User: The target is a bacterial CRISPR-associated RAMP superfamily protein.

Target sequence: MALLKAKISIKGKRPLLFHRFSVDSIPLERQERTGVAGNNPEEWKNTVLKTQDNQLYLESSYIFGCLRDGGKHIKSGRGTLQAKVASTLVVLEEIILLDQYLPSEELLTQDKTQPVYLDIRGVKNPNSKGSMHIRYRVAAAPGWSTSFSIEWENTLISRNEMTSILNSAGSFVGLGDGRSIGFGRFEVTKFKVQTQ

Starting minibinder: QDKLDDEIIKKFADYYSYADEDALDKLRSVTYNIIVFAQPGALDSEEVDLLYSLYKFGKENGLEKYIPKKLWDYLERMFKKLD

Predicted complex (target, then binder):
């Protein structure tokens, strides 16, 4: 059967938090004698995703994971669409540019009314024995937007099923960091299947 | 196996005195994605914290053999240089 390609545009309903994984951003637990979690006010510099021209972006793996998990609760035969998305979905761009830019450091404040701001928030993890860690993350305010292209096998996932996956991903999964507390949610503003 | 054993998750929670059921469900989901799909997608910081905590738990308690090989190999690739 034929591969379908589509261009997708999305608009953020909740803030998008940037926290690219890096081993260096994990607090070192070997030195627990201090008792202080590795609070690093500069960590956002290592976890933000931006171009040399300061345009914010997502990597394709963000989109892939979001759409795959968007299929998790959509019934398909004896299972869900999750496995079918995992088997056939390709996100065509490696770098998915946002319409937002990181401002100069002196303009990056905690002011949530700005298009891009600094989110400072306490988190806990299991190995810190209840100690709070402070995370410093770049945030794109609601209204952030981007576009990307996908390819998939139409006989595995119909166009209507892909629409359901996209809407589920935006409403219930989200992108970026802090997804379990409702960050990174979006609405689909364009879904255009391309003829080849 | 195709998932992290519920007994292991319970021992993990007990080891850290950790009662956040929503986070434990997230651990189940991210480990399932690693085991079944060979990749979790882009991890958020909570998922990284949970996976690192699982790695430490397995190492500190000698439980590597009870964690699915695909998952344990992934954890080592991510975290063993922090040992």
């Amino acid at each position: 059967m034929a591969l379908l390609k589509a261009k997708i545009s999305i608009k953020g309903k909740r803030p998008l938090l940037f926290h690219r994984f890096s081993v260096d951003s994990i607090p070192l637990e070997r030195q627990e004698r201090t008792g202080v979690a590795g609070n690093n006010p500069e960590e956002w510099k290592n976890t933000v995703l931006k171009t040399q021209d300061n345009q914010l972006y997502l990597e394709s793996s963000y989109i892939f994971g979001c759409l795959r998990d968007g299929g998790k609760h959509i019934k398909s035969g004896r299972g869900t669409l999750q496995a079918k998305v995992a088997s056939t979905l390709v996100v065509l761009e490696e770098i998915i540019l946002l319409d937002q830019y990181l401002p100069s450091e002196e303009l990056l404040t905690q002011d949530k009314t700005q298009p891009v701001y600094l989110d400072i928030r306490g988190v806990k993890n299991p190995n810190s024995k209840g100690s709070m860690h402070i995370r410093y993350r770049v945030a794109a305010a609601p209204g952030w937007s981007t576009s990307f292209s996908i390819e998939w096998e139409n006989t595995l996932i119909s166009r209507n099923e892909m629409t359901s996956i996209l809407n589920s991903a935006g409403s219930f999964v989200g992108l970026g960091d802090g997804r379990s507390i409702g960050f990174g949610r979006f609405e689909v503003t364009k879904f255009k299947v391309q003829t080849q | 196996q195709d998932k992290l054993d519920d007994e292991i998750i319970k021992k993990f929670a007990d080891y850290y005195s950790y009662a956040d059921e929503d986070a434990l469900d997230k651990l189940r989901s991210v480990t399932y994605n690693i085991i079944v799909f060979a990749q979790p997608g882009a991890l958020d910081s909570e998922e990284v914290d949970l996976l690192y905590s699982l790695y430490k738990f397995g190492k500190e308690n000698g439980l590597e053999k009870y964690i699915p090989k695909k998952l344990w190999d992934y954890l080592e690739r991510m975290f063993k240089k922090l040992d």

Reply: All structures and binding effects here are computed predictions, so experiments might show something different.

User: The first trial is Q39D/Y52T. The binder's loop residue Gln39 hydrogen-bonds through its backbone to target Arg68, and Tyr52 in helix 3 rests on target Ile26. How does this compare with the start?

Reply: It probably outperforms it. Asp39 keeps the backbone bond and adds a salt bridge to target Arg68, while Thr52 makes no lasting contact. The charge pairing may help, though neither substitution is tested alone. Both carry forward into the template, the best design so far.

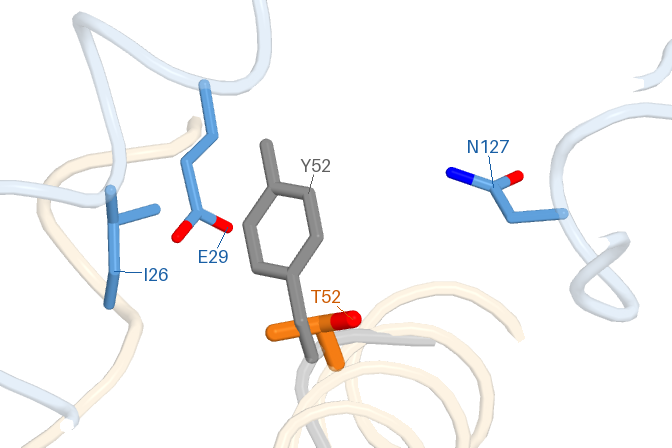
Y52T near target Ile26 and Asn127, with the old side chain gray, the new one orange and target residues blue. Throughout, dashed lines are the polar contacts of just the one model drawn; the text follows the consensus of the predictions, so the two can differ.

User: Binder Asp44, in the loop, lies against target Asp177, and both it and Glu47 in helix 3 form salt bridges with target Arg179. Should I expect D44P/E47P to boost binding?

Reply: No, expect a steep decline. The variant cannot be placed reliably on the target. The prolines remove two acidic groups and may also distort the entry into helix 3.

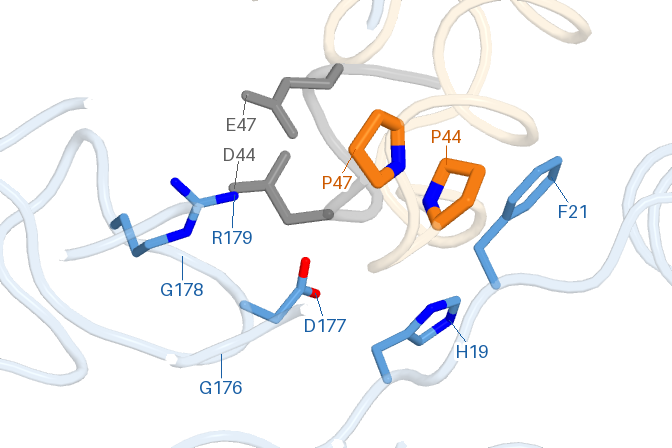
D44P/E47P laid onto the template's pose, near target Asp177 and Arg179.

User: Binder Tyr32 in helix 2 grazes target Gln82, and Lys56 in helix 3 grazes target Asn127. What is the predicted effect of Y32K/K56H?

Reply: Negative. Lys32 finds no steady partner, His56 still only brushes target Asn127, and binder Asp39 loses its salt bridge. Added positive charge may be unwelcome near target Arg68.

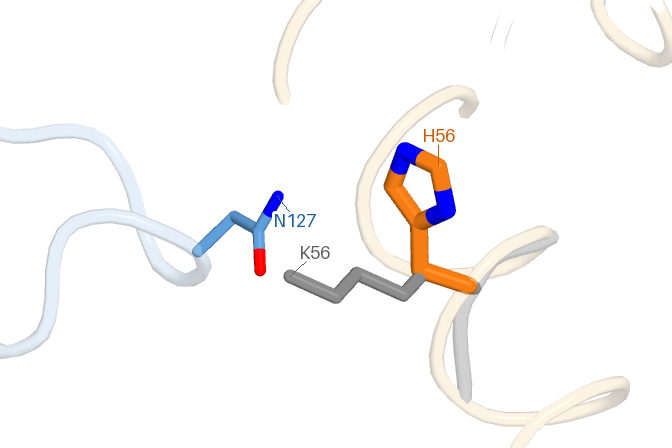
K56H beside target Asn127.

User: In the binder's loops, Tyr18 sits against target Pro126 and Leu43 against target Phe21. Is Y18R/L43Y predicted to strengthen or weaken binding?

Reply: It is predicted to weaken it greatly. Arg18 and Tyr43 merely skim target Lys124 and Arg179, respectively, and binder Asp44 loses its hold on that arginine. Giving up two hydrophobic contacts is a plausible cause.

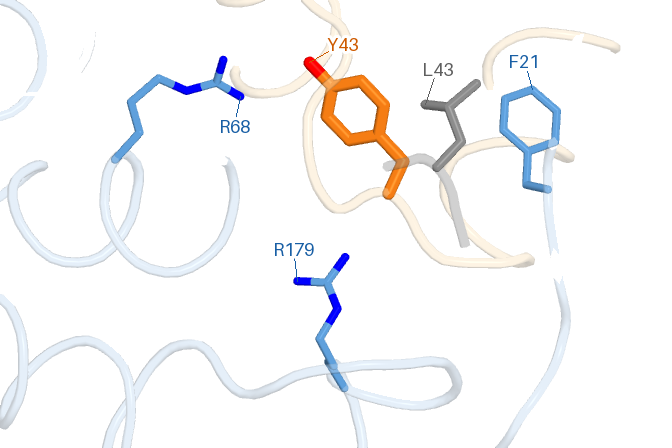
L43Y among target Phe21, Arg68 and Arg179.

User: In binder helix 3, Ser45 touches target His19 and hydrogen-bonds to target Arg135 and Asp177. Binder Asp49 touches target Asn125 and pairs with Arg135. Does S45R/D49L reduce binding?

Reply: Yes, predicted binding falls sharply, and no dependable bound arrangement emerges. Arginine is probably too bulky for the serine's polar niche, and leucine cannot offset the nearby positive charge.

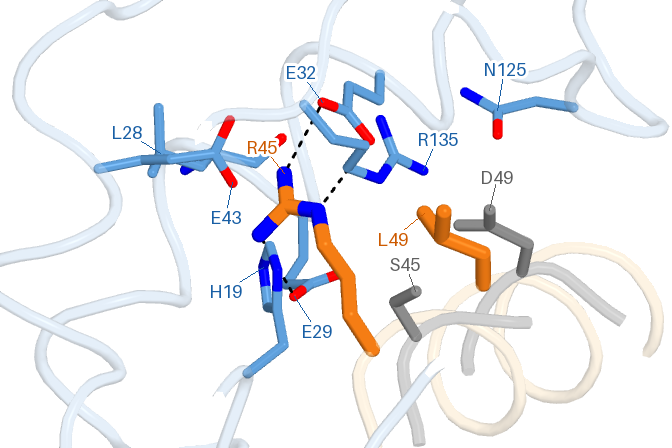
S45R/D49L with target His19, Asn125 and Arg135.

User: In binder helix 2, Tyr32 brushes target Gln82, while Asn33 lies against target Arg68 and hydrogen-bonds to Asp69 and Gln82. Does Y32W/N33E make a better or a worse binder?

Reply: A much worse one, by prediction. Trp32 just reaches target Arg68, and Glu33 pairs with that arginine in place of binder Asp39. Losing the asparagine's hydrogen bonds and putting an acid beside target Asp69 probably outweigh this.

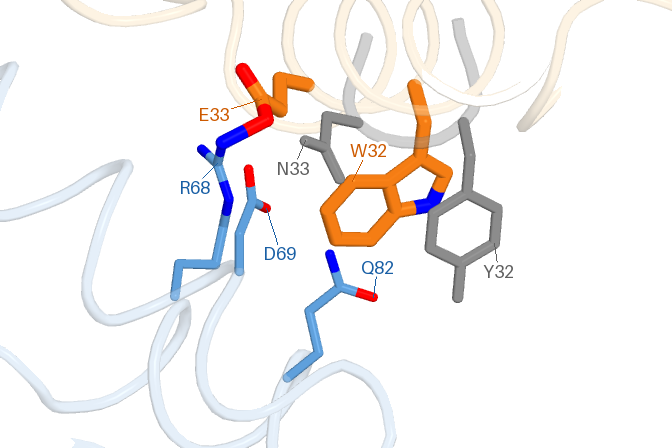
Y32W/N33E with target Arg68, Asp69 and Gln82.

User: Binder Phe37 in helix 2 nestles among target Arg68, Gln82, Ala83 and Ala86, and Glu46 in helix 3 hydrogen-bonds to target Ser180. Evaluate F37L/E46M against the template.

Reply: It probably underperforms by a wide margin. Leu37 reaches neither target alanine, and Met46 touches Ser180 without the hydrogen bond. Leucine seems too small to replace the ring, though either substitution could contribute.

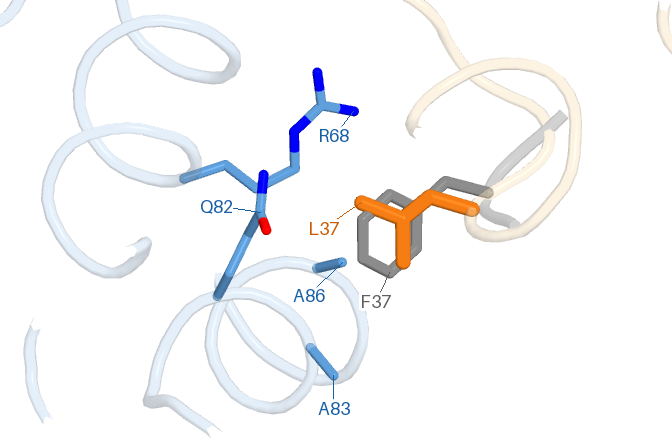
F37L against target Arg68, Gln82, Ala83 and Ala86.

User: F37L/D44H changes the same phenylalanine along with the binder aspartate beside target Asp177 and Arg179. Should I expect a boost?

Reply: No, expect a large decline. Leu37 retains only target Arg68. His44 touches target Tyr62, Gly176 and Asp177 and bonds to the His19 backbone, but the Arg179 salt bridge is gone. Both Leu37 variants fare badly, suggesting that the ring matters.

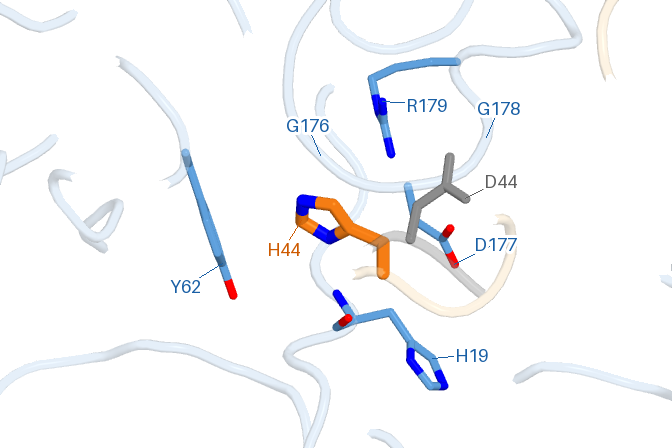
D44H among target His19, Tyr62, Asp177 and Arg179.

User: Binder loop residue Ala42 rests on target Tyr62, and Asp49 meets target Asn125 and Arg135. What is the predicted effect of A42G/D49Y?

Reply: Positive. The Gly42 backbone hydrogen-bonds to the target's Ser61 backbone and to Arg179, while Tyr49 lies against target Asn125 and Pro126. Binder Pro40 and Leu43 also gain backbone bonds, although the salt bridges from positions 39 and 49 disappear. Glycine may let the loop settle closer. Both substitutions join the template.

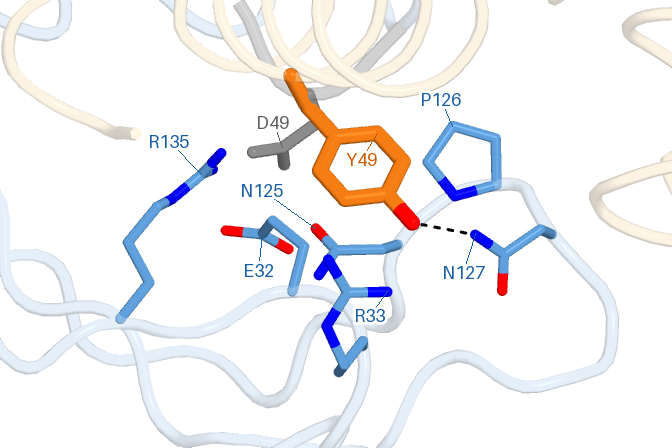
D49Y near target Asn125, Pro126 and Arg135.

User: Binder Tyr18 covers target Pro126, and Lys26 in helix 2 hydrogen-bonds to target Ser180, close to the like charge of Arg179. Is Y18D/K26R predicted to strengthen or weaken binding?

Reply: It is predicted to weaken it. Asp18 instead touches target Lys129 and bonds to the Gly130 backbone. Arg26 loses the hydrogen bond yet stays near target Arg179. The new contacts apparently do not repay those surrendered.

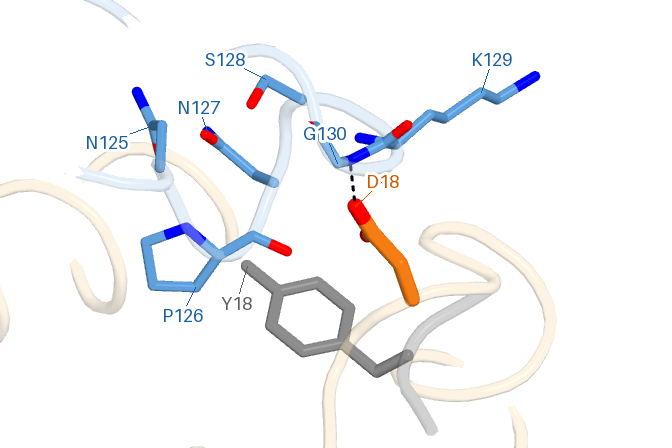
Y18D beside target Pro126, Lys129 and Gly130.

User: Y18D/M78Q alters that tyrosine again, plus binder Met78 in helix 4, which leans on target Phe21. Does it reduce binding?

Reply: Yes, a reduction is predicted. Asp18 has no stable contact, Gln78 scarcely reaches target Phe21, and binder Leu43 leaves that ring. Polar side chains probably suit these nonpolar surfaces less well.

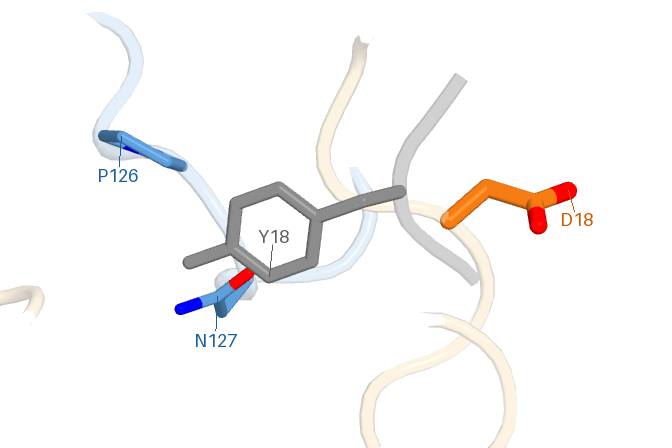
Y18D near target Pro126 and Asn127.

User: Binder Tyr32 grazes target Gln82, while binder Lys56 now has no steady partner. Does Y32D/K56I make a better or a worse binder?

Reply: A worse one is expected. Asp32 makes no lasting contact, and Ile56 brushes target Arg30. Binder Asn33 and Leu43 lose their packing against target Arg68 and Phe21, respectively, so the cost may be indirect.

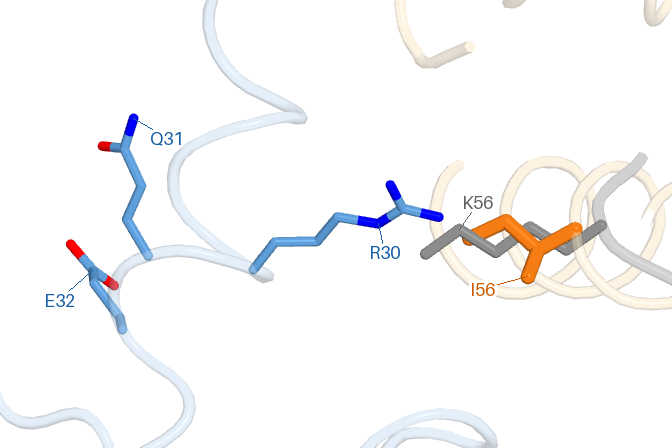
K56I near target Arg30, Gln31 and Glu32.

User: Binder Tyr15 in helix 1 skims target Lys129, and Met78 rests on target Phe21. Evaluate Y15R/M78Q against the template.

Reply: It probably underperforms. Arg15 has no steady contact, Gln78 only grazes target Phe21 and Val23, and binder Ser45 swaps some hydrogen-bond partners. Poorer hydrophobic coverage could contribute.

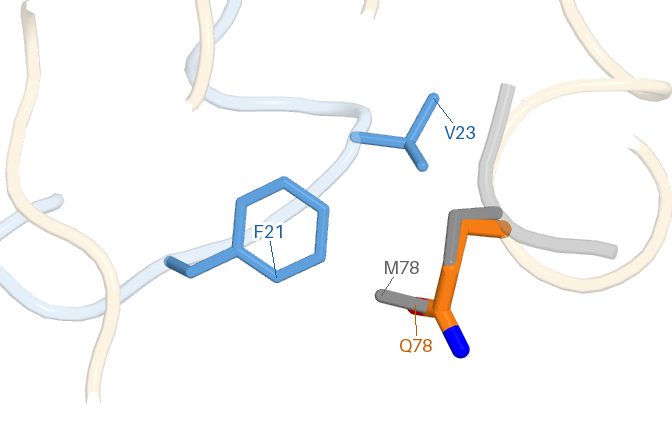
M78Q beside target Phe21 and Val23.

User: T31S/M78Q changes that methionine along with binder Thr31, a helix 2 residue without steady target contact. Should I expect a boost?

Reply: No, expect a decline. Ser31 remains unengaged, and here Gln78 does lie against target Phe21, so the contacts do not explain the result. Every Gln78 variant declines, hinting that methionine's nonpolar character matters, though the substitution never appears alone.

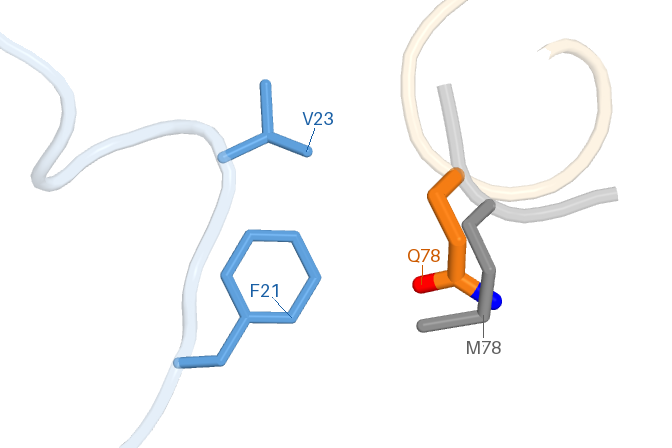
M78Q with target Phe21 and Val23.

User: Binder Glu47 pairs with target Arg179, and Tyr49 lies on target Asn125 and Pro126. What is the predicted effect of E47D/Y49D?

Reply: Neutral. Asp47 preserves the salt bridge, and Asp49 still touches target Asn125, though not Pro126. Unless the substitutions offset each other, Tyr49 is dispensable, which hints that the earlier gain owes more to Gly42. The template stays unchanged.

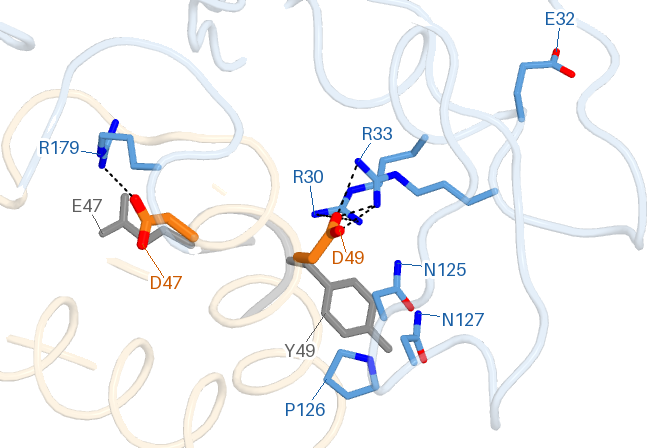
E47D/Y49D near target Asn125, Pro126 and Arg179.

User: Binder Ala23 in helix 2 has no stable contact, while the Gly42 backbone bonds to target Ser61 and Arg179. Is A23V/G42A predicted to strengthen or weaken binding?

Reply: It is predicted to weaken it. Binder Val23 finds no partner, and Ala42 returns to target Tyr62 without the glycine's bonds. Binder Pro40 and Leu43 also lose backbone bonds, although Asp39 regains its salt bridge. Even a methyl group may unseat this loop.

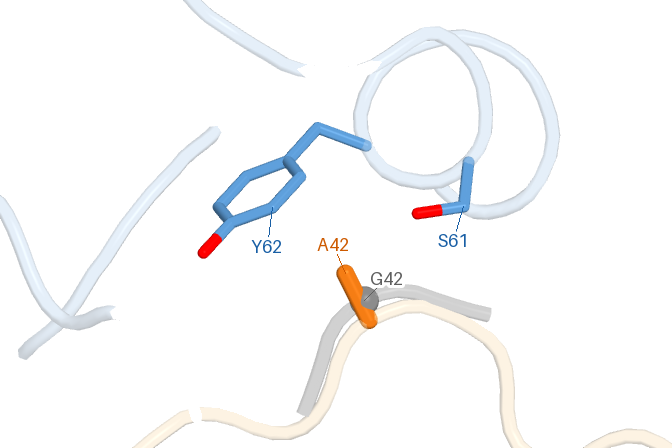
G42A beside target Ser61 and Tyr62.

User: Does A23V/G42D, replacing the same unengaged alanine and backbone-bonded glycine, reduce binding?

Reply: Yes, modelled binding drops. Binder Val23 brushes target Pro126. Asp42 touches target Tyr62, bonds to Gly176 and Arg179, and forms a salt bridge with the latter, but lacks the Ser61 bond. Both replacements for glycine lose that bond, suggesting that backbone fit matters more here than added charge pairing.

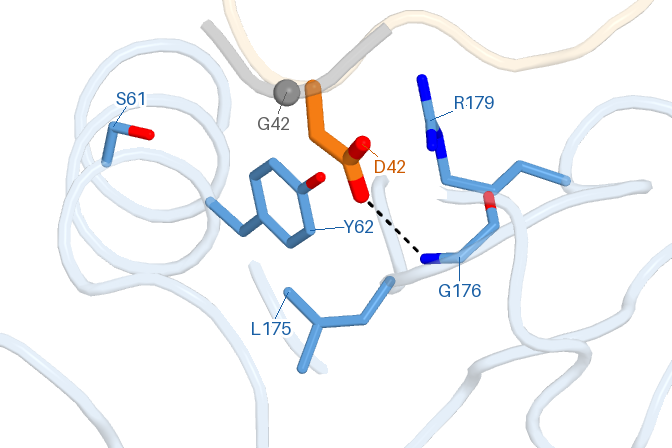
G42D among target Ser61, Tyr62, Gly176 and Arg179.

User: Binder Ser29 in helix 2 hydrogen-bonds to target Lys72. Binder Leu43 touches target Phe21 and bonds through its backbone to target His19 and Tyr62. Does S29D/L43F make a better or a worse binder?

Reply: A worse one, by prediction. Asp29 forms a salt bridge with target Lys72, and Phe43 keeps the leucine's contacts, so neither shows an obvious flaw. Hydrogen bonds from binder Lys26 to target Ser180 and from binder Ser45 to target His19 vanish, perhaps reflecting a small shift.

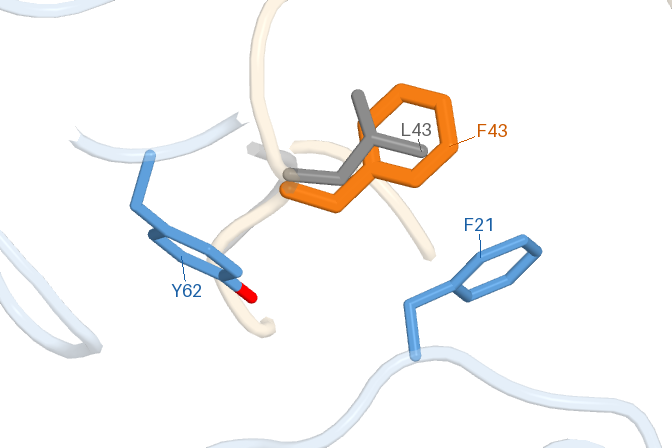
L43F beside target Phe21 and Tyr62.

User: Which design comes out best overall?

Reply: The template carrying Q39D/A42G/D49Y/Y52T. It is predicted to bind far better than the start, with a confidently modelled interface.

Final sequence: QDKLDDEIIKKFADYYSYADEDALDKLRSVTYNIIVFADPGGLDSEEVYLLTSLYKFGKENGLEKYIPKKLWDYLERMFKKLD

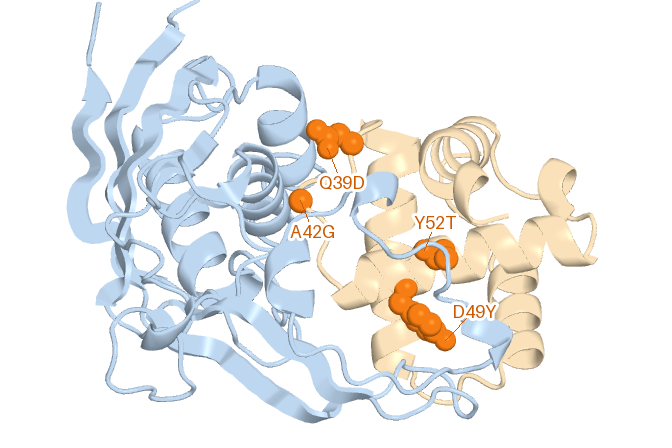
The final complex, with the target pale blue, the binder pale orange and side chains that differ from the start as orange spheres.

User: What does this target want from a binder?

Reply: The predictions favor a closely fitting binder loop from 39 to 43, whose backbone bonds to target Arg68, Ser61, Arg179, His19 and Tyr62. Glycine appears best at 42 and leucine at 43. Just beyond, they favor a small polar Ser45 and acids at 44, 46 and 47, facing target Arg179 and Ser180. Either acid seems acceptable at 47, as does tyrosine or aspartate at 49.

In binder helix 2, they favor a neutral hydrogen-bonding Asn33 beside target Asp69 and Gln82, and an aromatic Phe37 reaching target Ala83 and Ala86. Nonpolar contacts complete the interface: binder Tyr18 on target Pro126, and binder Leu43 and Met78 on target Phe21.

They argue against prolines at binder positions 44 and 47, bulk at 45, aromatic rings at 43, an acid at 33, leucine at 37, charge at 18 and glutamine at 78. A new salt bridge seems a poor trade when existing hydrogen bonds are lost. Because every trial pairs substitutions, these preferences for individual positions remain inferences.